Interviewer: A proline flanked by an arginine and a glutamate marks this site on a bacterial amino-acid acetyltransferase, the target of a 65-residue minibinder with two helices.

The target sequence is: MRRARPEDLPAVLELLEQAALPRRGVEQHLGHFLLEFDGATLVGCAGLEVYGDAGLLRSVAVRPEYRSRGVAGRLVGALLEQARRQGLKSLSLLTTTAEGYFPRYGFARVAREQLPPALYASEEFRGACPEGAVALHLTLG

The starting binder is: DEEDIRMYKELAANAQEQVAFARRKLADPDISPAKRRTYESMLRAFEKHRDRYLRELLERENKQQ

Co-folded model of the target and the binder:
Amino acid sequence: MRRARPEDLPAVLELLEQAALPRRGVEQHLGHFLLEFDGATLVGCAGLEVYGDAGLLRSVAVRPEYRSRGVAGRLVGALLEQARRQGLKSLSLLTTTAEGYFPRYGFARVAREQLPPALYASEEFRGACPEGAVALHLTLG
Amino acid sequence: DEEDIRMYKELAANAQEQVAFARRKLADPDISPAKRRTYESMLRAFEKHRDRYLRELLERENKQQ
């Protein structure tokens, strides 16, 4: 597992496309993405957008042949630890498919209007994420 | 602590790589207006992140002396 470098962008975008996840905004925030590799192959990613003391979790994707091997858990867990250590006050996400996954980390469903307003500048809030996506929120310590 | 120092070193170095990349893209005279806006936003964001992470790093390194 390592942080994304600018040269990783094509591999990240390919993984997101295969997972049918939004690609808008990834380039602007790539430096806060964590990546997991098997040799030279990108097998998973998880992304973070930082807006002051609020974080937007996005782009959690794992190659199908690597699922159920703890890849997503390691990536999300590492981003949560980093967010706490750097003093973020919250993490939020918009999801259509993973509402049942994130409660294990303490995320709870909220109305979008209850999310930190700083997140409204993100591409996901501006329409990159489907309108039916559920908002999940985690207050950090 | 040493984990915080390691983390801020990595974050600062990574932010600086993003800054350098955005500057290279903005140096292209044929850059489209949409891409210029994207890379200008990226540059401003990661300059602020880098400066904050360097400040946090220096603060923690001083406490270890």
């Amino acid at each position: 597992m390592r942080r994304a470098r600018p040269e990783d962008l094509p591999a990240v975008l390919e993984l997101l496309e295969q997972a049918a996840l939004p690609r808008r905004g990834v380039e602007q925030h790539l430096g806060h993405f964590l990546l997991e590799f098997d040799g030279a192959t990108l097998v998973g990613c998880a992304g973070l957008e930082v807006y002051g003391d609020a974080g937007l979790l996005r782009s959690v994707a794992v190659r199908p042949e690597y699922r159920s091997r703890g890849v997503a858990g390691r990536l999300v867990g590492a981003l949560l630890e980093q967010a706490r250590r750097q003093g973020l006050k919250s993490l939020s996400l918009l999801t259509t498919t993973a509402e049942g996954y994130f409660p294990r980390y303490g995320f709870a469903r909220v109305a979008r209007e209850q999310l930190p307003p700083a997140l409204y500048a993100s591409e996901e809030f501006r329409g990159a994420c489907p309108e039916g996506a559920v908002a999940l929120h985690l207050t950090l310590g | 602590d040493e984990e915080d120092i390691r983390m801020y070193k990595e974050l600062a170095a990574n932010a600086q790589e993003q800054v350098a990349f955005a500057r290279r893209k903005l140096a292209d005279p044929d850059i489209s207006p949409a891409k210029r806006r994207t890379y200008e936003s990226m540059l401003r964001a990661f300059e602020k992140h880098r400066d904050r992470y360097l400040r946090e790093l220096l603060e923690r390194e001083n406490k270890q002396q």

How are mutations to the binder judged?

Designer: Every structure and binding effect here comes from a computer model's assessment of the interface, not from measurement. Each candidate is compared with the template, meaning the best design so far.

Interviewer: Take K48R, on the binder's second helix. The lysine has no stable contact with the target. What does arginine do?

Designer: Predicted affinity is essentially unchanged, and the template keeps K48. Arginine finds no lasting partner either, so the mutation probably just exchanges one positive side chain for another outside the interface.

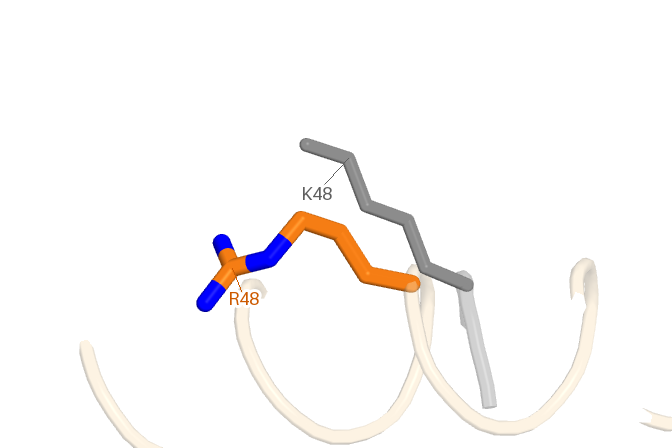
K48R is shown with the old side chain in gray and the new one in orange, while target residues, blue in the close-ups, are too distant to appear here. Here and below, any dashes link polar atoms that lie close in one sampled model; a bond that most other predictions lack is treated as absent in the text.

Interviewer: L11, on the first helix, rests against the target's R3. What happens with L11D?

Designer: The calculation strongly disfavors it, and the model cannot place the binder with confidence. An aspartate near an arginine may sound attractive, but arginine also has a hydrocarbon stem for leucine to lean on. A short, charged side chain probably loses that packing and is costly to remove from water.

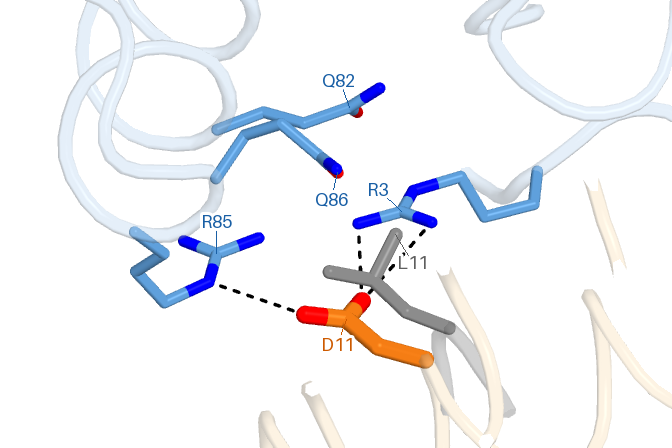
L11D is shown with target residues R3, Q82, R85 and Q86.

Interviewer: Further along that helix, F21 lies against the target's proline, P6. How does F21R fare?

Designer: That candidate is much less likely to bind, by the model, and no reliable bound arrangement emerges. Aromatic rings often stack well on proline, and a flexible, charged arginine is probably a poor substitute for that ring.

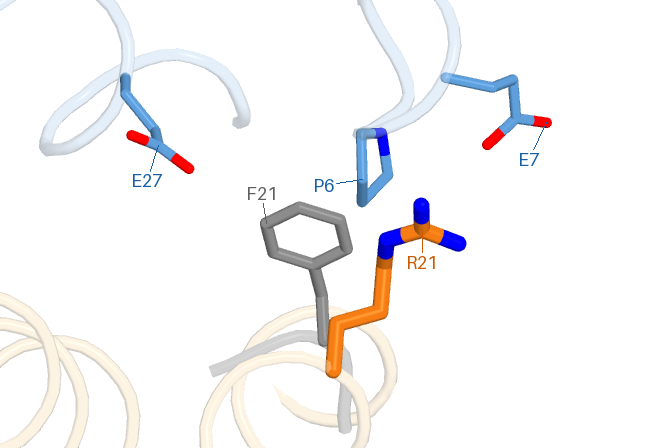
F21R appears beside the target's P6, E7 and E27.

Interviewer: The binder's E17 touches the target's R5 and P6 and forms a salt bridge with R5. What about E17F?

Designer: Predicted affinity decreases sharply, leaving the binder's position uncertain. Phenylalanine offers a surface for packing but no negative charge to pair with R5, so losing the salt bridge is a plausible cause.

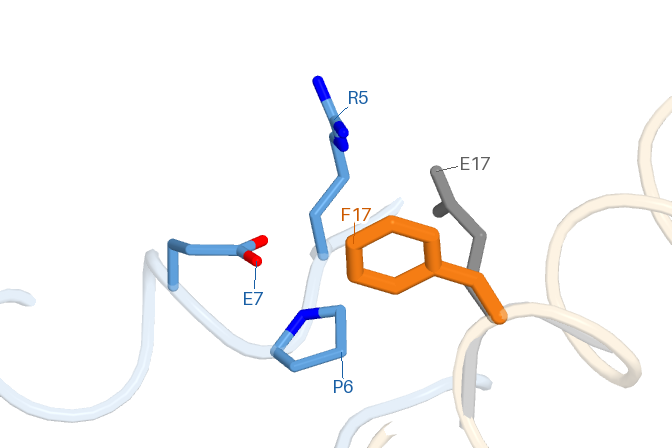
E17F is overlaid on the template's pose, with target residues R5, P6 and E7.

Interviewer: And E17R, replacing that same salt-bridging glutamate?

Designer: It is predicted to be very harmful too, again without a trustworthy complex. It would put a positive charge beside the target's R5. Since both an uncharged and a positive replacement do badly, I infer that the acid itself matters. The starting design remains the template.

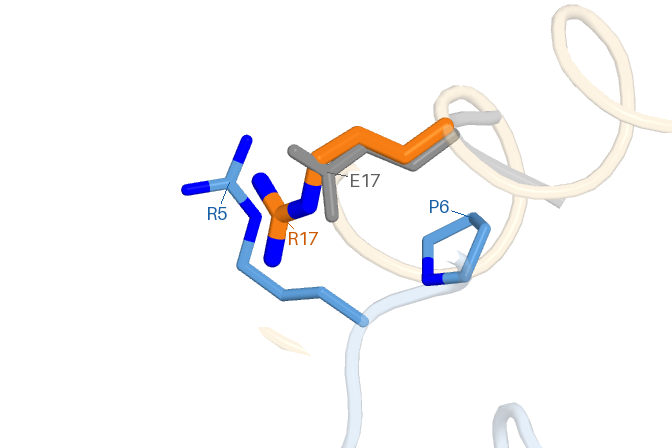
E17R is superimposed on the template's pose beside the target's R5 and P6.

Interviewer: The binder's N14 contacts the target's R3 and G31 and hydrogen-bonds to the backbone of A4. What comes of N14S?

Designer: The modelled interface improves, and this candidate becomes the template. Serine gives up those contacts for a hydrogen bond to the backbone of G31, while the binder's L11 gains packing against the target's Q82. Glycine leaves its backbone accessible, and a shorter polar side chain may reach it while letting the helix settle more comfortably.

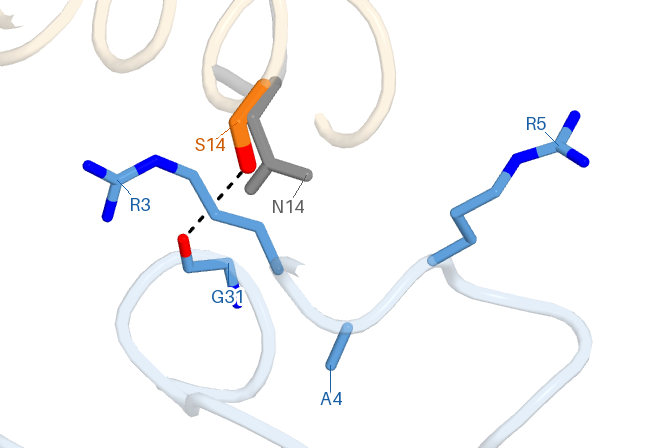
N14S is shown among target residues R3, A4, R5 and G31.

Interviewer: With S14 in place, consider Y8S. The tyrosine leans on the target's Q86.

Designer: Predicted affinity decreases, so Y8 stays. Serine makes no persistent contact, and the binder's M7 also loses its hold on Q86. The binder's L11 now reaches Q86, and its R60 hydrogen-bonds to the backbone of the target's R85, but these gains apparently do not make up for the large ring.

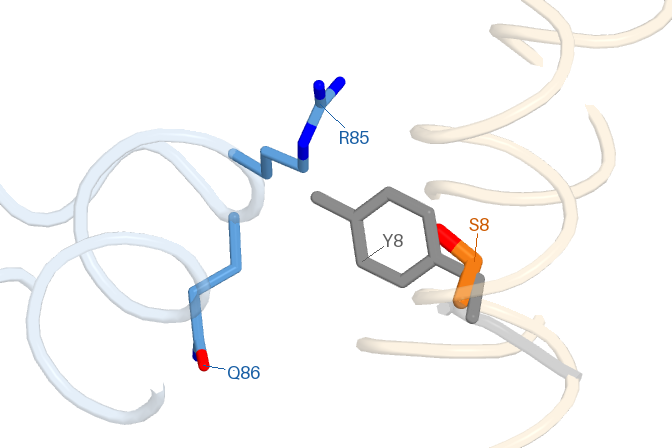
Y8S appears with the target's R85 and Q86.

Interviewer: The binder's Q18 sits against the target's P6 and G31. What does Q18E do?

Designer: The model rates binding as far less likely and offers no dependable placement. Glutamate has nearly the shape of glutamine, which points to chemistry as the cause. It adds a negative charge and cannot donate hydrogen bonds, probably a poor match for a proline ring and nearby backbone carbonyls.

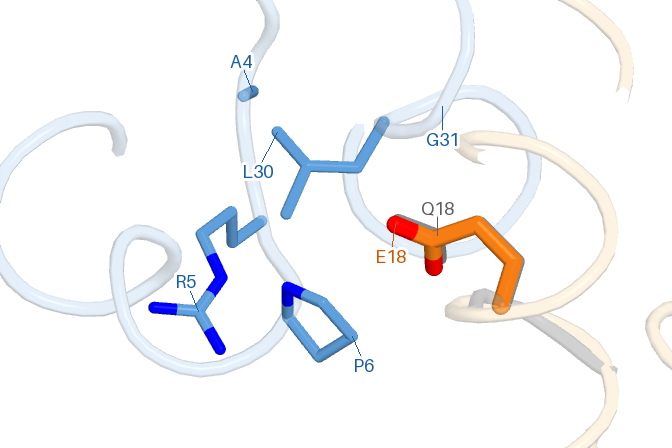
Q18E is laid onto the template's pose, with target residues A4, R5, P6, L30 and G31.

Interviewer: At the binder's N terminus, D1 forms a salt bridge with the target's R85. How about D1W?

Designer: It is disfavored by the calculation. Tryptophan does not settle against the target, so the mutation seems to surrender a charge pair and get nothing back.

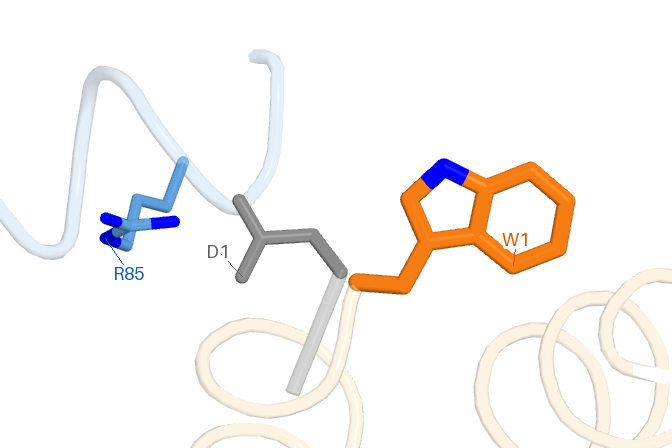
D1W is shown with the target's R85.

Interviewer: K35, early in the binder's second helix, has no regular partner on the target. What is the prediction for K35I?

Designer: The modelled interface deteriorates badly. Isoleucine has no partner either, yet contacts shift elsewhere. The binder's M7 and L11 lose the target's Q82, and packing against the target's Q28 passes from the binder's T38 to its F46. Local contacts do not explain so large an effect.

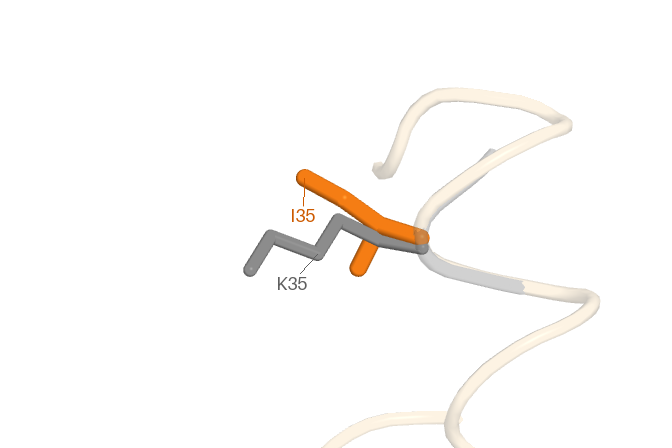
K35I is shown with the earlier binder laid onto the new pose and no target residue near enough to draw.

Interviewer: Later in that helix, Y53 hydrogen-bonds to the target's H32. What happens with Y53S?

Designer: There is a large decrease in predicted affinity, and the binder has no convincing docked position. Serine keeps a hydroxyl but holds it much closer to the backbone. Tyrosine's ring probably supplies the reach needed to meet the histidine.

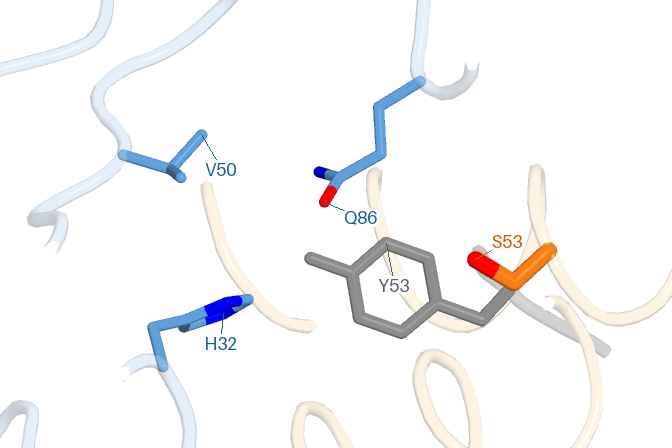
Y53S appears with target residues H32, V50 and Q86.

Interviewer: Return to the binder's F21, against the target's P6. How does F21I compare with the template?

Designer: It is heavily disfavored, with the calculation unable to settle on a complex. Isoleucine is nonpolar, so hydrophobicity alone seems insufficient. Together with F21R, this suggests that the proline is best met by a broad, flat ring.

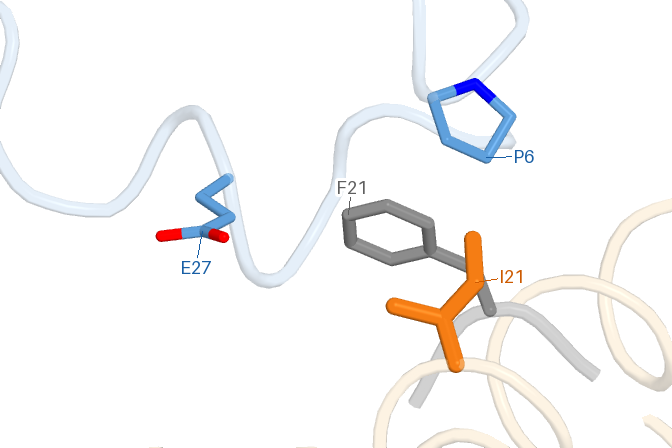
F21I is shown next to the target's P6 and E27.

Interviewer: In this template, L11 touches the target's R3 and Q82. What about L11Q?

Designer: That mutation is predicted to be severely harmful, and the bound geometry becomes unreliable. Glutamine is neutral, so charge cannot account for both this result and L11D. The likelier shared explanation is that the position needs nonpolar packing, even among polar target residues.

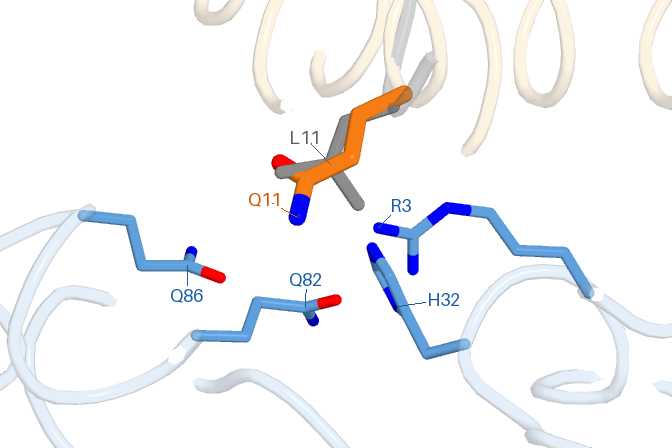
L11Q is overlaid on the template's pose among the target's R3, H32, Q82 and Q86.

Interviewer: Q18V changes the glutamine that lies against the target's P6 and G31. Where does that land?

Designer: It is predicted to be harmless but no real help, so Q18 stays. Valine only grazes P6 and G31. In this template, glutamine's packing appears dispensable, which supports charge as the problem with Q18E.

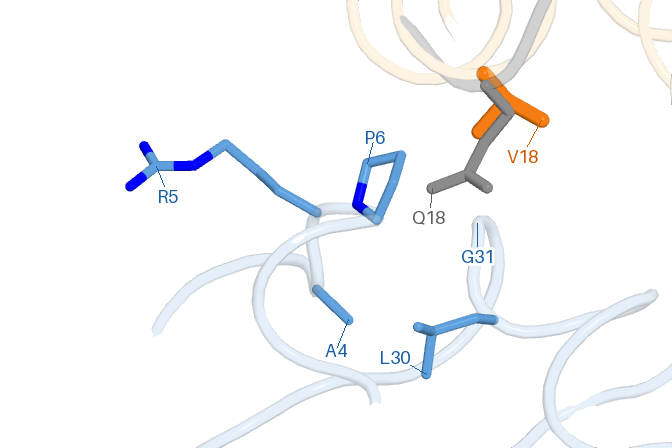
Q18V is shown with target residues A4, R5, P6, L30 and G31.

Interviewer: F46, on the binder's second helix, contacts the target's H29, G31 and H32. What does F46G do?

Designer: Predicted affinity increases, and F46G joins N14S in the template. Glycine itself makes no sustained contact. However, the binder's Q18 now hydrogen-bonds to the target backbone at E27 and Q28, and its L11 gains packing on Q86. Some contacts go: the binder's E3 and M7 no longer rest on the target's R85 and Q82, respectively, and its E10 loses a salt bridge to R3.

Glycine usually destabilizes a helix, so the gain is surprising. The bulky ring may have been propping the binder in a less favorable position, and removing it may let the surfaces fit together differently.

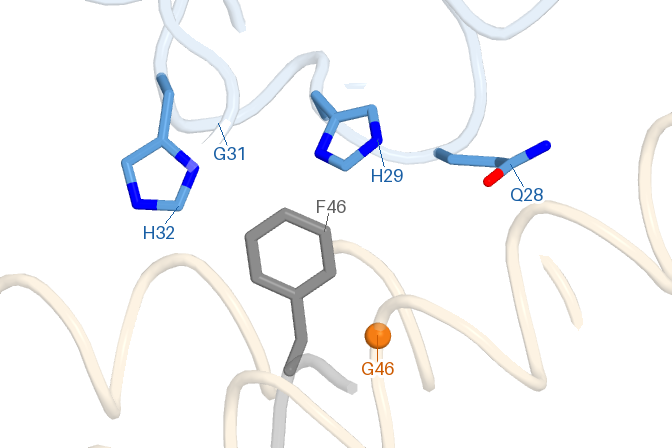
F46G appears with the target's Q28, H29, G31 and H32.

Interviewer: In that template, R52 hydrogen-bonds to the backbone of the target's G52. How does R52Q fare?

Designer: The candidate is less likely to bind, by the model, so R52 is retained. Glutamine does not engage the target, and other hydrogen bonds to the target backbone disappear, from the binder's Y8 to Q86 and from its Q18 and H49 to Q28. Arginine's long reach may steady the whole arrangement.

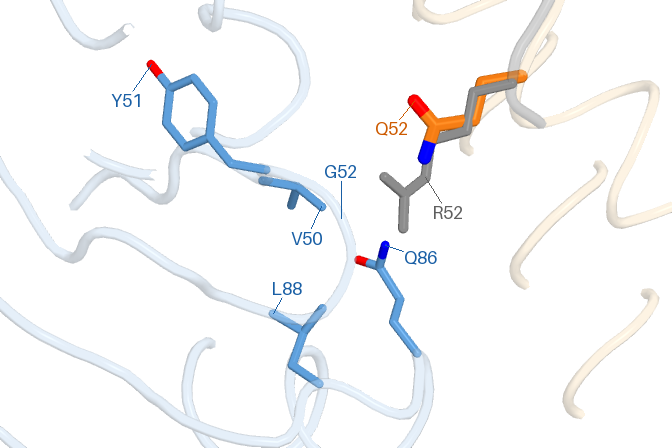
R52Q is shown with target residues V50, Y51, G52, Q86 and L88.

Interviewer: D30 lies in the loop between the binder's helices, without a consistent target contact. What about D30N?

Designer: The calculation has no real preference, and the template stays as it is. Asparagine also remains unengaged, so this charge probably matters little to the interface.

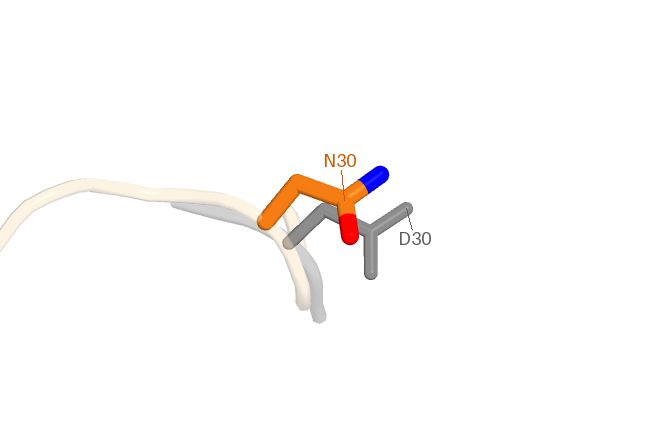
D30N is shown with no target residue close enough to include.

Interviewer: Which design comes out best overall?

Designer: The N14S/F46G design. Its predicted binding is far better than that of the starting binder, and its interface is modelled with confidence.

Its sequence is: DEEDIRMYKELAASAQEQVAFARRKLADPDISPAKRRTYESMLRAGEKHRDRYLRELLERENKQQ

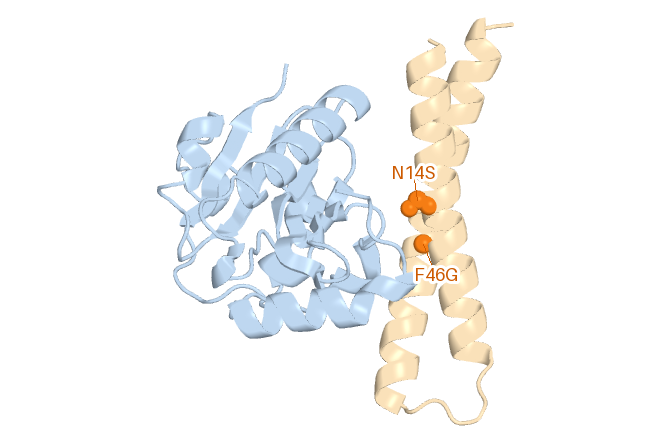
The whole final complex shows the target in pale blue and the binder in pale orange, with the N14S/F46G positions as orange spheres.

Interviewer: So what does this target want from a binder?

Designer: On the binder's first helix, the predictions favor an aromatic ring at 21 against the target's P6, an acid at 17 paired with R5, and a nonpolar side chain at 11. The binder's L11, M7 and Y8 gather around the target's Q86, and tyrosine is preferred to serine at 8. At 14, the smaller serine is preferred to asparagine. Position 18 does best uncharged. Valine is tolerated there while F46 is present, but is untested once glutamine makes its new hydrogen bonds to the target backbone.

On the second helix, they favor a tyrosine at 53 reaching the target's H32 and Q86, an arginine at 52 reaching the G52 backbone, and glycine over phenylalanine at 46. The binder's T38, S41, M42, A45 and H49 line the target's E27 and Q28, though no mutation tests them.

They argue against a positive or aromatic replacement at 17, a negative charge at 18, polar side chains at 11, and removing the rings at 21 or 53. They also favor keeping D1 over tryptophan and K35 over isoleucine, even though that lysine has no direct hold on the target.